# Nanobody design against a PepSY domain-containing protein

The target is a PepSY domain-containing protein from Alphaproteobacteria.

Target sequence: MRKSLAILFLFATLGATGLARADEDDCTVPMAQWQPREAVQRVAAEQGVTVRRIKIDDGCYQINGRDASGRKVEIKVNPQTLEVIDIEYDD

Starting nanobody: QVQLQESGGGLVQPGGSLRLSCAASGSISNIFSMGWYRQAPGKQREPVAISYSSGLTVYAEPVKGRFTISRDNAQNKVYLQMNSLKPEDTAVYYCWLRKALSTEKSWGQGTQVTVSS

Predicted complex (target, then binder):
């Protein structure tokens, strides 16, 4: 009886955990640990970026804006640490 | 062409304290963020603490409340005060900095911290 229940539980958990890892999010930070958007705006401004939009993409913050020379820039940051993951220029 | 020099590592008993220092020299204009990573044997390098130019600080969960990062922007130094040290804090601690709108960090050579009886 206890063995049968534990075996079913084990099979279900092993199967589920194997699939959950497979995809896509560049950031896996629990929402309780996210910095507020105001902090993201400050970090962008400190780098000389005029922010047009902050969105969530791949579990990360993405900053769309312009640098000091007016070039369009997209910055992906970790939502807890605010470390830069990627910077792309659109021109 | 940024050089970073860490100091202050060593051997300490559990519950003890250490203060790490890091001095930046060379091409030090436009520094945006400075901080500390650590690497324990057999583990990946992980963030410890970050200080942004605005004074915003961020800590990894395992060190919150025990470690304090501070900066001296005039001397281009960053410090890590480590209190209530535990054996799991044993690692090589690396100072780093990143300039505005750069994807690259500049790294120091690291300083060993060992917390053991």

Every structure and outcome here is a computed view of the interface, with no laboratory measurement behind it.

## The CDR loops and the target helix

Y52G+S53L+L101V, numbered sequentially along the nanobody, makes the modelled interface deteriorate sharply from the starting design. Originally, binder Tyr52 in CDR2 rests against target Val43 and Leu82 and hydrogen bonds to the target backbone from Thr81 to Glu83. Binder Ser53 only grazes target Glu46, while Leu101 in CDR3 contacts target Gln47 and Val49. The mutant cannot be placed reliably on the target. Losing the aromatic ring is a plausible cause, but the three effects cannot be separated.

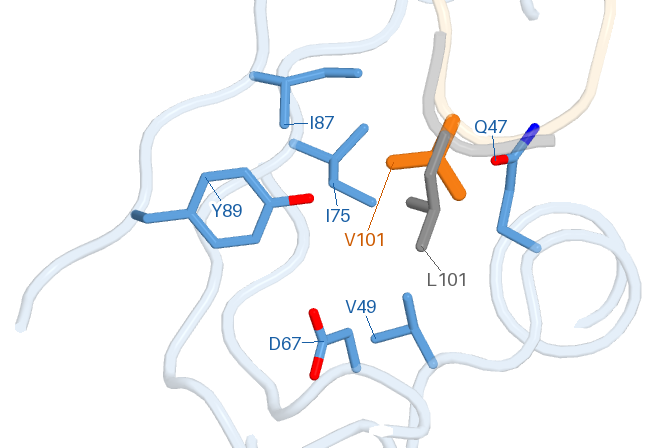
L101V, with the old side chain in gray, the new one in orange, and target residues including Gln47, Val49 and Ile87 in blue. Each close-up shows one of several predicted models, with close polar atoms joined by dashes; the text goes by what most predictions agree on, which may be fewer bonds.

Y52F+S54D+R98Q is predicted to be helpful and becomes the current lead. Binder Phe52 keeps the contacts with target Val43 and Leu82 but gives up tyrosine's hydrogen bonds. Binder Asp54 trades serine's hydrogen bonds to target Glu46 for a salt bridge with target Arg42, although its negative charge lies near that glutamate. In CDR3, Gln98 bonds to the backbone of target Val84, whereas the arginine bonds to target Gln47. The salt bridge may contribute, but the gain belongs to the three substitutions together.

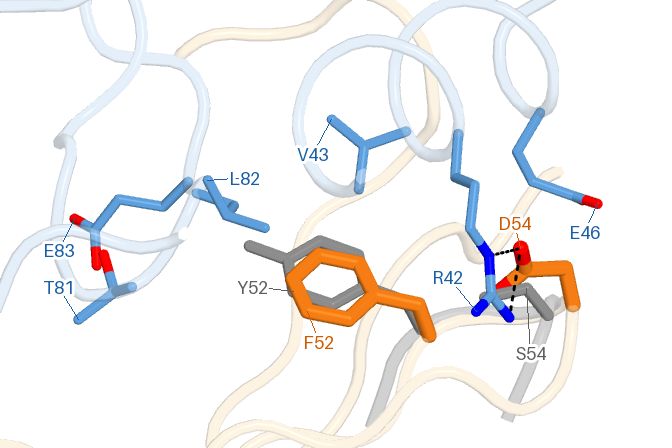
Y52F and S54D beside target Arg42, Val43, Glu46 and Leu82.

With F32G, computed binding goes up, and the glycine is carried forward. The CDR1 phenylalanine lies across Val43, Glu46 and Gln47 of the target helix, whereas glycine scarcely reaches Glu46. Meanwhile, binder Phe52 gains contact with target Glu46, binder Val58 reaches target Leu82, and the close approach of like charges at binder Asp54 disappears. Removing the ring seems to let CDR2 settle more favorably.

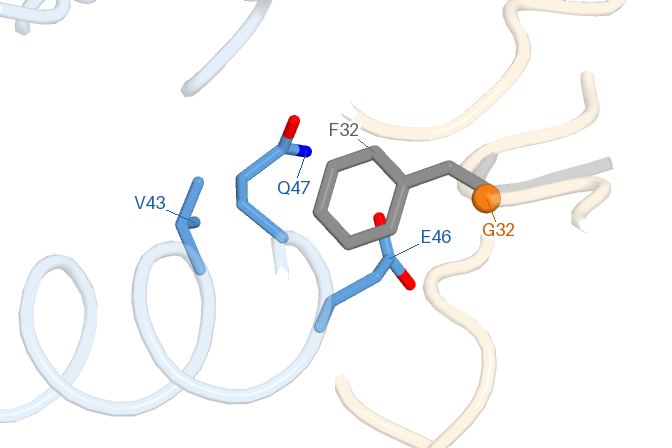
F32G opposite target Val43, Glu46 and Gln47.

G32S+F52S+V58Q is far inferior to the current lead by the score. It strips away the binder ring that covers target Val43, Glu46 and Leu82, puts a polar amide in place of the valine touching target Gln35 and Leu82, and adds a small side chain in CDR1. No dependable arrangement of the complex emerges, so the loss of hydrophobic packing is only a likely explanation.

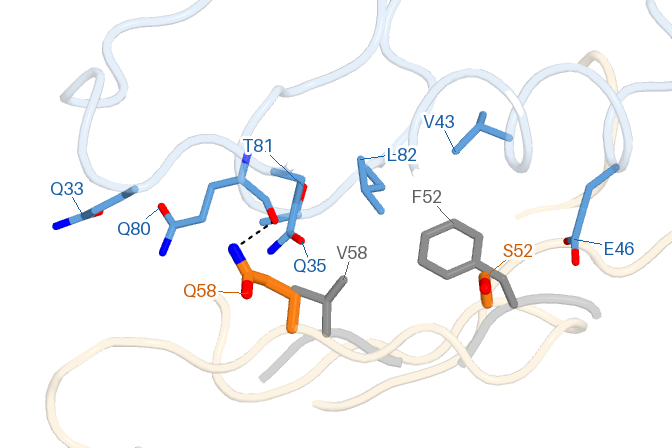
V58Q and F52S with target Gln35, Val43, Glu46 and Leu82.

G32F+F52Y+Q98L is predicted to be very harmful. It restores two starting aromatics and replaces binder Gln98 with leucine, whose side chain cannot hydrogen bond to the backbone of target Val84. The mutant's placement is too uncertain to yield contacts, and the blame cannot be assigned to any one substitution.

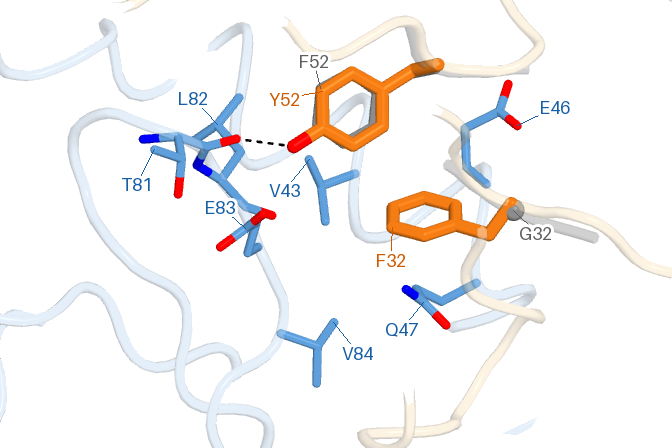
F52Y and G32F near target Val43, Glu46, Gln47 and Leu82.

Computed binding goes down steeply with D54W. The binder's tryptophan spreads over target Arg42, Val43 and Glu46, but the aspartate's salt bridge to Arg42 is gone. Target Glu46 also loses its contact with binder Phe52 and its hydrogen bond to the backbone of binder Ser53. A bulky ring appears to be a poor exchange for a compact charge partner, perhaps because it also displaces its neighbors.

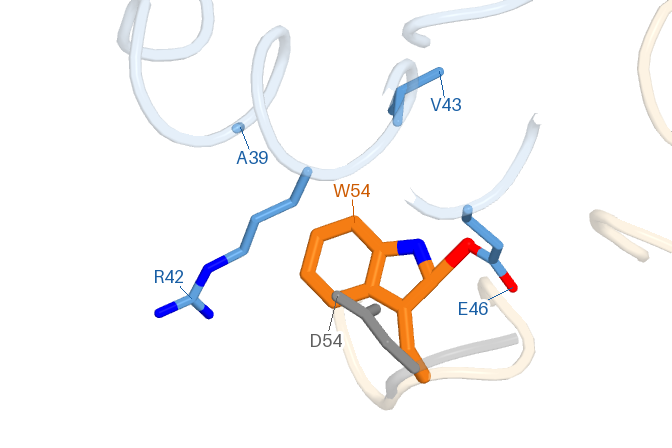
D54W against target Ala39, Arg42, Val43 and Glu46.

## Between the helix and the Thr81 loop of the target

F52H is predicted to be harmless but brings no clear gain, so the current lead keeps phenylalanine. The binder's histidine still touches target Glu46 and Leu82, and it adds hydrogen bonds to Glu46 and the backbone of target Thr81. It no longer touches target Val43, and binder Val58 parts from target Leu82. The new polar bonds may roughly repay the lost hydrophobic contact.

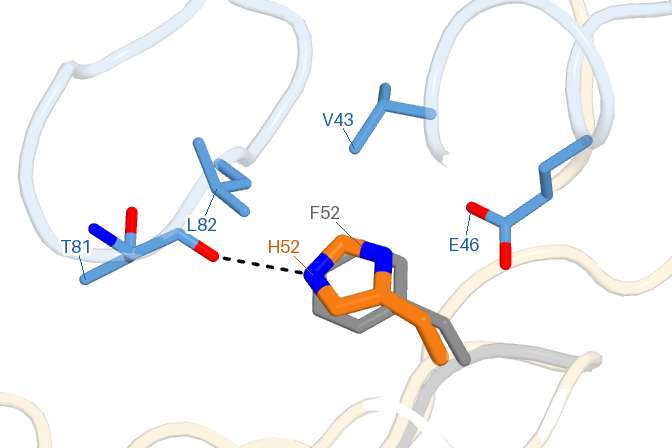
F52H among target Val43, Glu46, Thr81 and Leu82.

The modelled interface deteriorates greatly with K105R. Binder Lys105 in CDR3 forms a salt bridge with target Glu83, whereas arginine merely lies against that residue and hydrogen bonds to the backbone of target Thr81. Binder Tyr37 and Ile50 also lose their packing against the glutamate. Since the positive charge is preserved, the site probably depends on lysine's reach and compact tip.

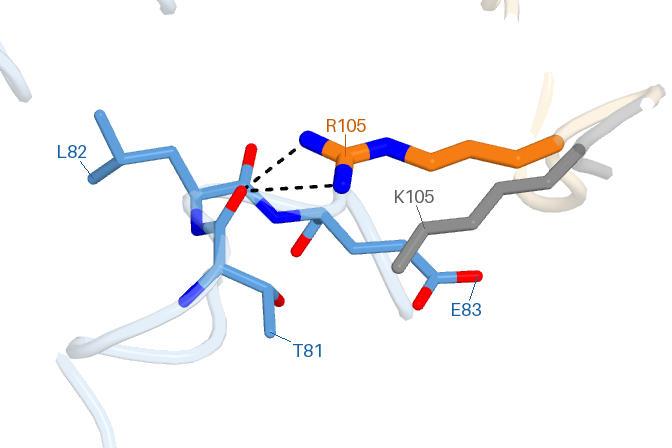
K105R with target Thr81, Leu82 and Glu83, the old binder superimposed on the new pose.

F52Y+S53H+A100Y is inferior by the score. Binder Tyr52 adds hydrogen bonds to the backbone of target Thr81 and Leu82, and binder Tyr100 leans on target Glu46, which alanine only brushes. Binder His53 keeps a backbone hydrogen bond to that glutamate but loses serine's side-chain bond and packing. The charge of binder Asp54 also moves close to it again. These costs may outweigh the added contacts, though this mutant isolates none of them.

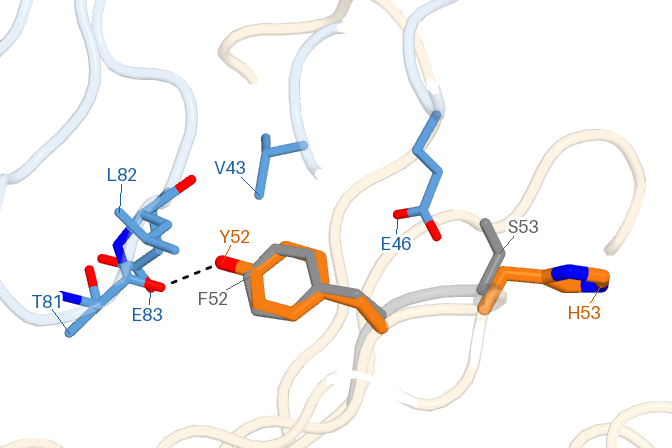
F52Y and S53H beside target Val43, Glu46, Thr81 and Leu82.

G32H+D54W+V58L sends computed binding far down. Each new side chain gains contacts: binder His32 touches target Val43 and bonds to target Gln47 and the Leu82 backbone, binder Trp54 covers the helix, and binder Leu58 adds target Thr81 to valine's partners. However, the salt bridge to target Arg42 is lost, and binder Phe52 comes away from target Val43 and Glu46. D54W is very harmful alone and could account for the decline, leaving the effect of V58L unknown.

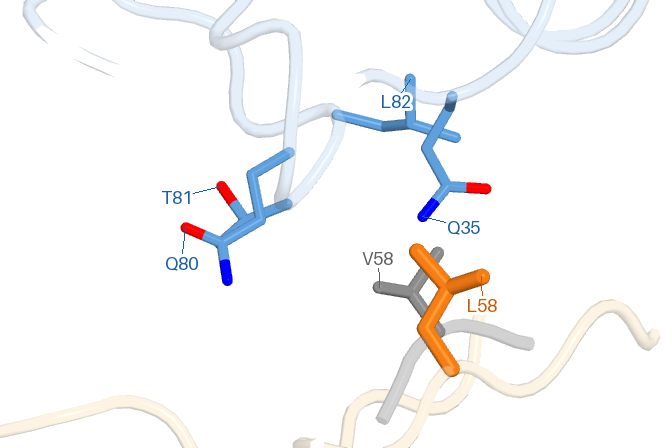
V58L next to target Gln35, Gln80, Thr81 and Leu82.

G32K is predicted to be harmful. The binder's lysine lies against target Glu46, which glycine hardly reaches, but forms no salt bridge with it. Binder Asp54 gains a backbone hydrogen bond to that glutamate while bringing their like charges together, and binder Tyr37 loses its packing on target Glu83. A long side chain here seems to disturb the fit well beyond CDR1.

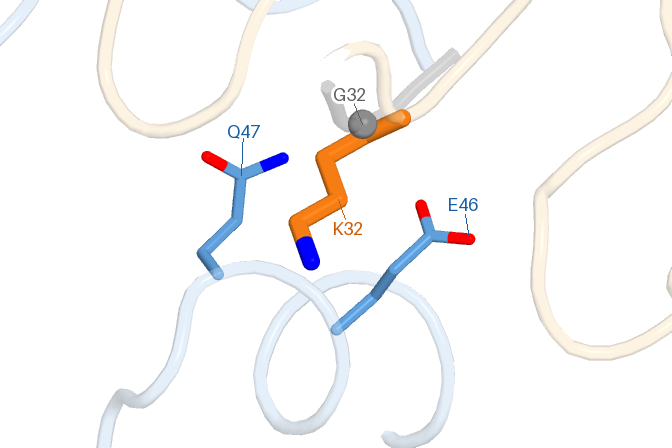
G32K facing target Glu46 and Gln47.

On its own, F52Y makes the modelled interface deteriorate. The binder's ring retains its contacts with target Val43, Glu46 and Leu82, and tyrosine adds hydrogen bonds to the backbone of target Thr81, Leu82 and Glu83. The contacts do not explain the decline. Burying a hydroxyl at the tip of the ring may cost more than those bonds return, although the tolerated histidine argues against a general dislike of polarity.

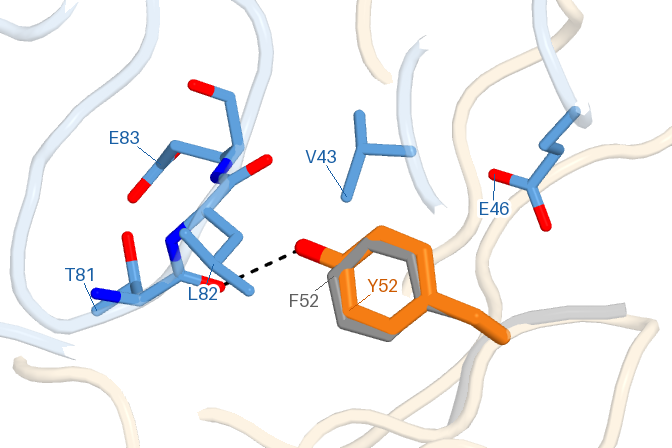
F52Y with target Val43, Glu46, Thr81, Leu82 and Glu83.

By the score, G32R is greatly inferior to the current lead. Unlike glycine, the binder's arginine reaches target Gln47 and Val84 and bonds to the backbone of target Leu82. In exchange, binder Phe52 loses target Glu46, the charge of binder Asp54 approaches that glutamate, and binder Tyr37 loses packing on target Glu83. Phenylalanine, lysine and arginine all trail glycine, which suggests that bulk is the problem at this position.

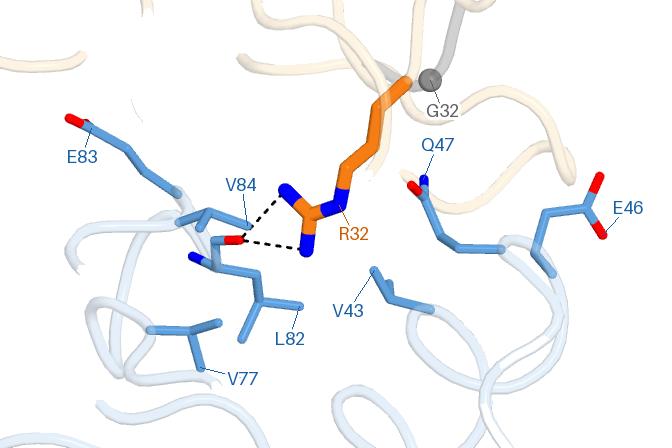
G32R among target Glu46, Gln47, Leu82 and Val84.

## The base of CDR2 and the CDR3 loop

The modelled interface improves with I50T, which joins the current lead. Binder Ile50 presses against target Thr81 and Glu83, while the smaller threonine only skims Thr81. Binder Trp96 also loses contact with target Glu83, but the backbone of binder Tyr59 gains a hydrogen bond to target Gln80. A smaller, more polar residue may suit this polar loop and give the new bond room to form.

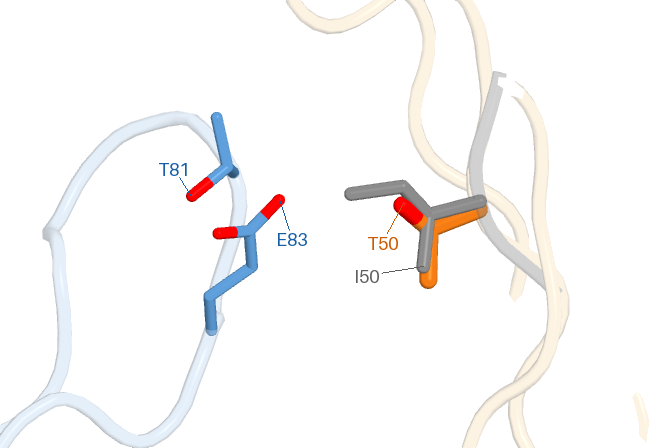
I50T beside target Thr81 and Glu83.

Computed binding goes down with L101Y. The binder's tyrosine keeps leucine's backbone hydrogen bond to target Gln47, adds a bond to that residue's backbone, and packs against it. With no contact lost, the contacts offer no clear reason for the decline.

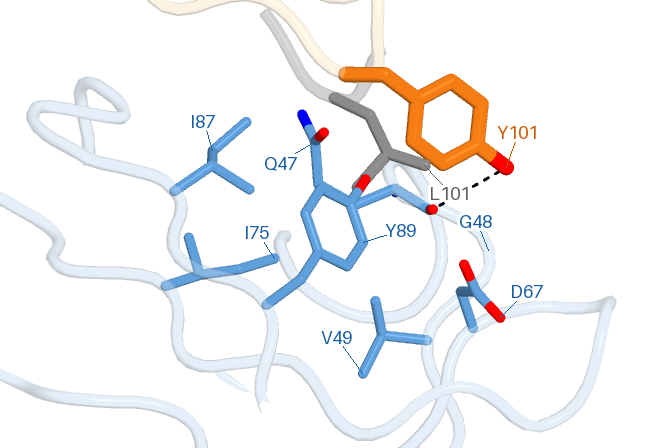
L101Y near target Gln47, Val49, Ile87 and Tyr89.

Y59N+Q98F+T103K is predicted to be severely harmful. The nanobody shifts on the target, and the backbone bond from binder position 59 moves from target Gln80 to Gln35. Binder Phe98 meets target Glu46, giving up glutamine's bond to the target Val84 backbone. Binder Lys103 bonds to target Gln47 and leaves the strand from Ile85 to Ile87, where threonine sits. Losing both CDR3 footholds may drive the shift, though the individual effects are unresolved.

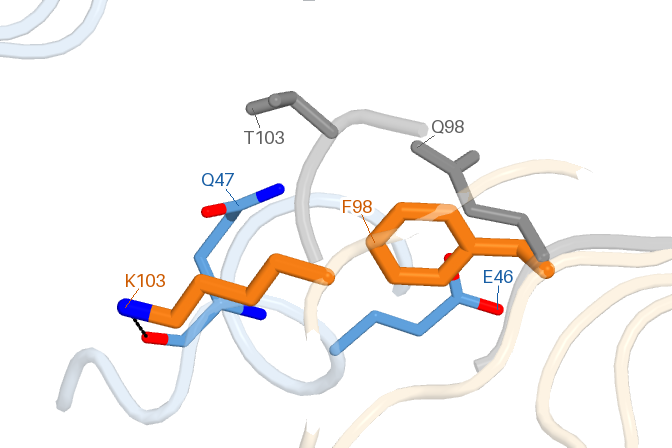
T103K and Q98F with target Glu46 and Gln47, the old binder superimposed on the new pose.

## The whole interface

The best design carries F32G+I50T+Y52F+S54D+R98Q. It is far superior to the starting nanobody by the score, and its interface is predicted with confidence.

Final sequence: QVQLQESGGGLVQPGGSLRLSCAASGSISNIGSMGWYRQAPGKQREPVATSFSDGLTVYAEPVKGRFTISRDNAQNKVYLQMNSLKPEDTAVYYCWLQKALSTEKSWGQGTQVTVSS

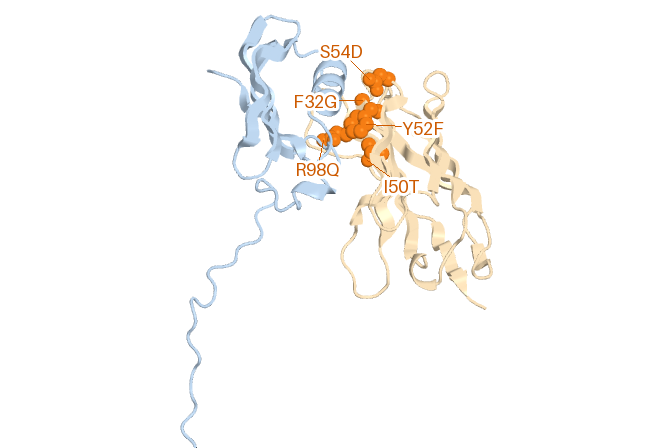
The final complex, with the target in pale blue, the binder in pale orange and the side chains that differ from the start as orange spheres.

The predictions favor a binder that spans the target's helix and its loop from Gln80 to Val84. At the center, they favor phenylalanine at binder position 52, against target Val43 and Leu82, with histidine about equal and tyrosine inferior. Salt bridges flank this ring, one from binder Asp54 to target Arg42 and one from binder Lys105 to target Glu83, which also accepts a hydrogen bond from framework Tyr37.

The supporting contacts are less well established, because their positions change only in combined mutants. Binder Ser53 bonds to target Glu46, binder Gln98 bonds to the target Val84 backbone, binder Val58 lies against the loop, and binder Thr103 rests on the adjoining strand.

The predictions also favor small residues at two binder positions, glycine at 32 and threonine at 50. They disfavor bulk at binder position 32, tryptophan at 54, tyrosine at 101 and arginine at 105. Extra contacts from a larger side chain are a poor guide on this target, where the modelled interface does best when the central ring and both salt bridges stay in place.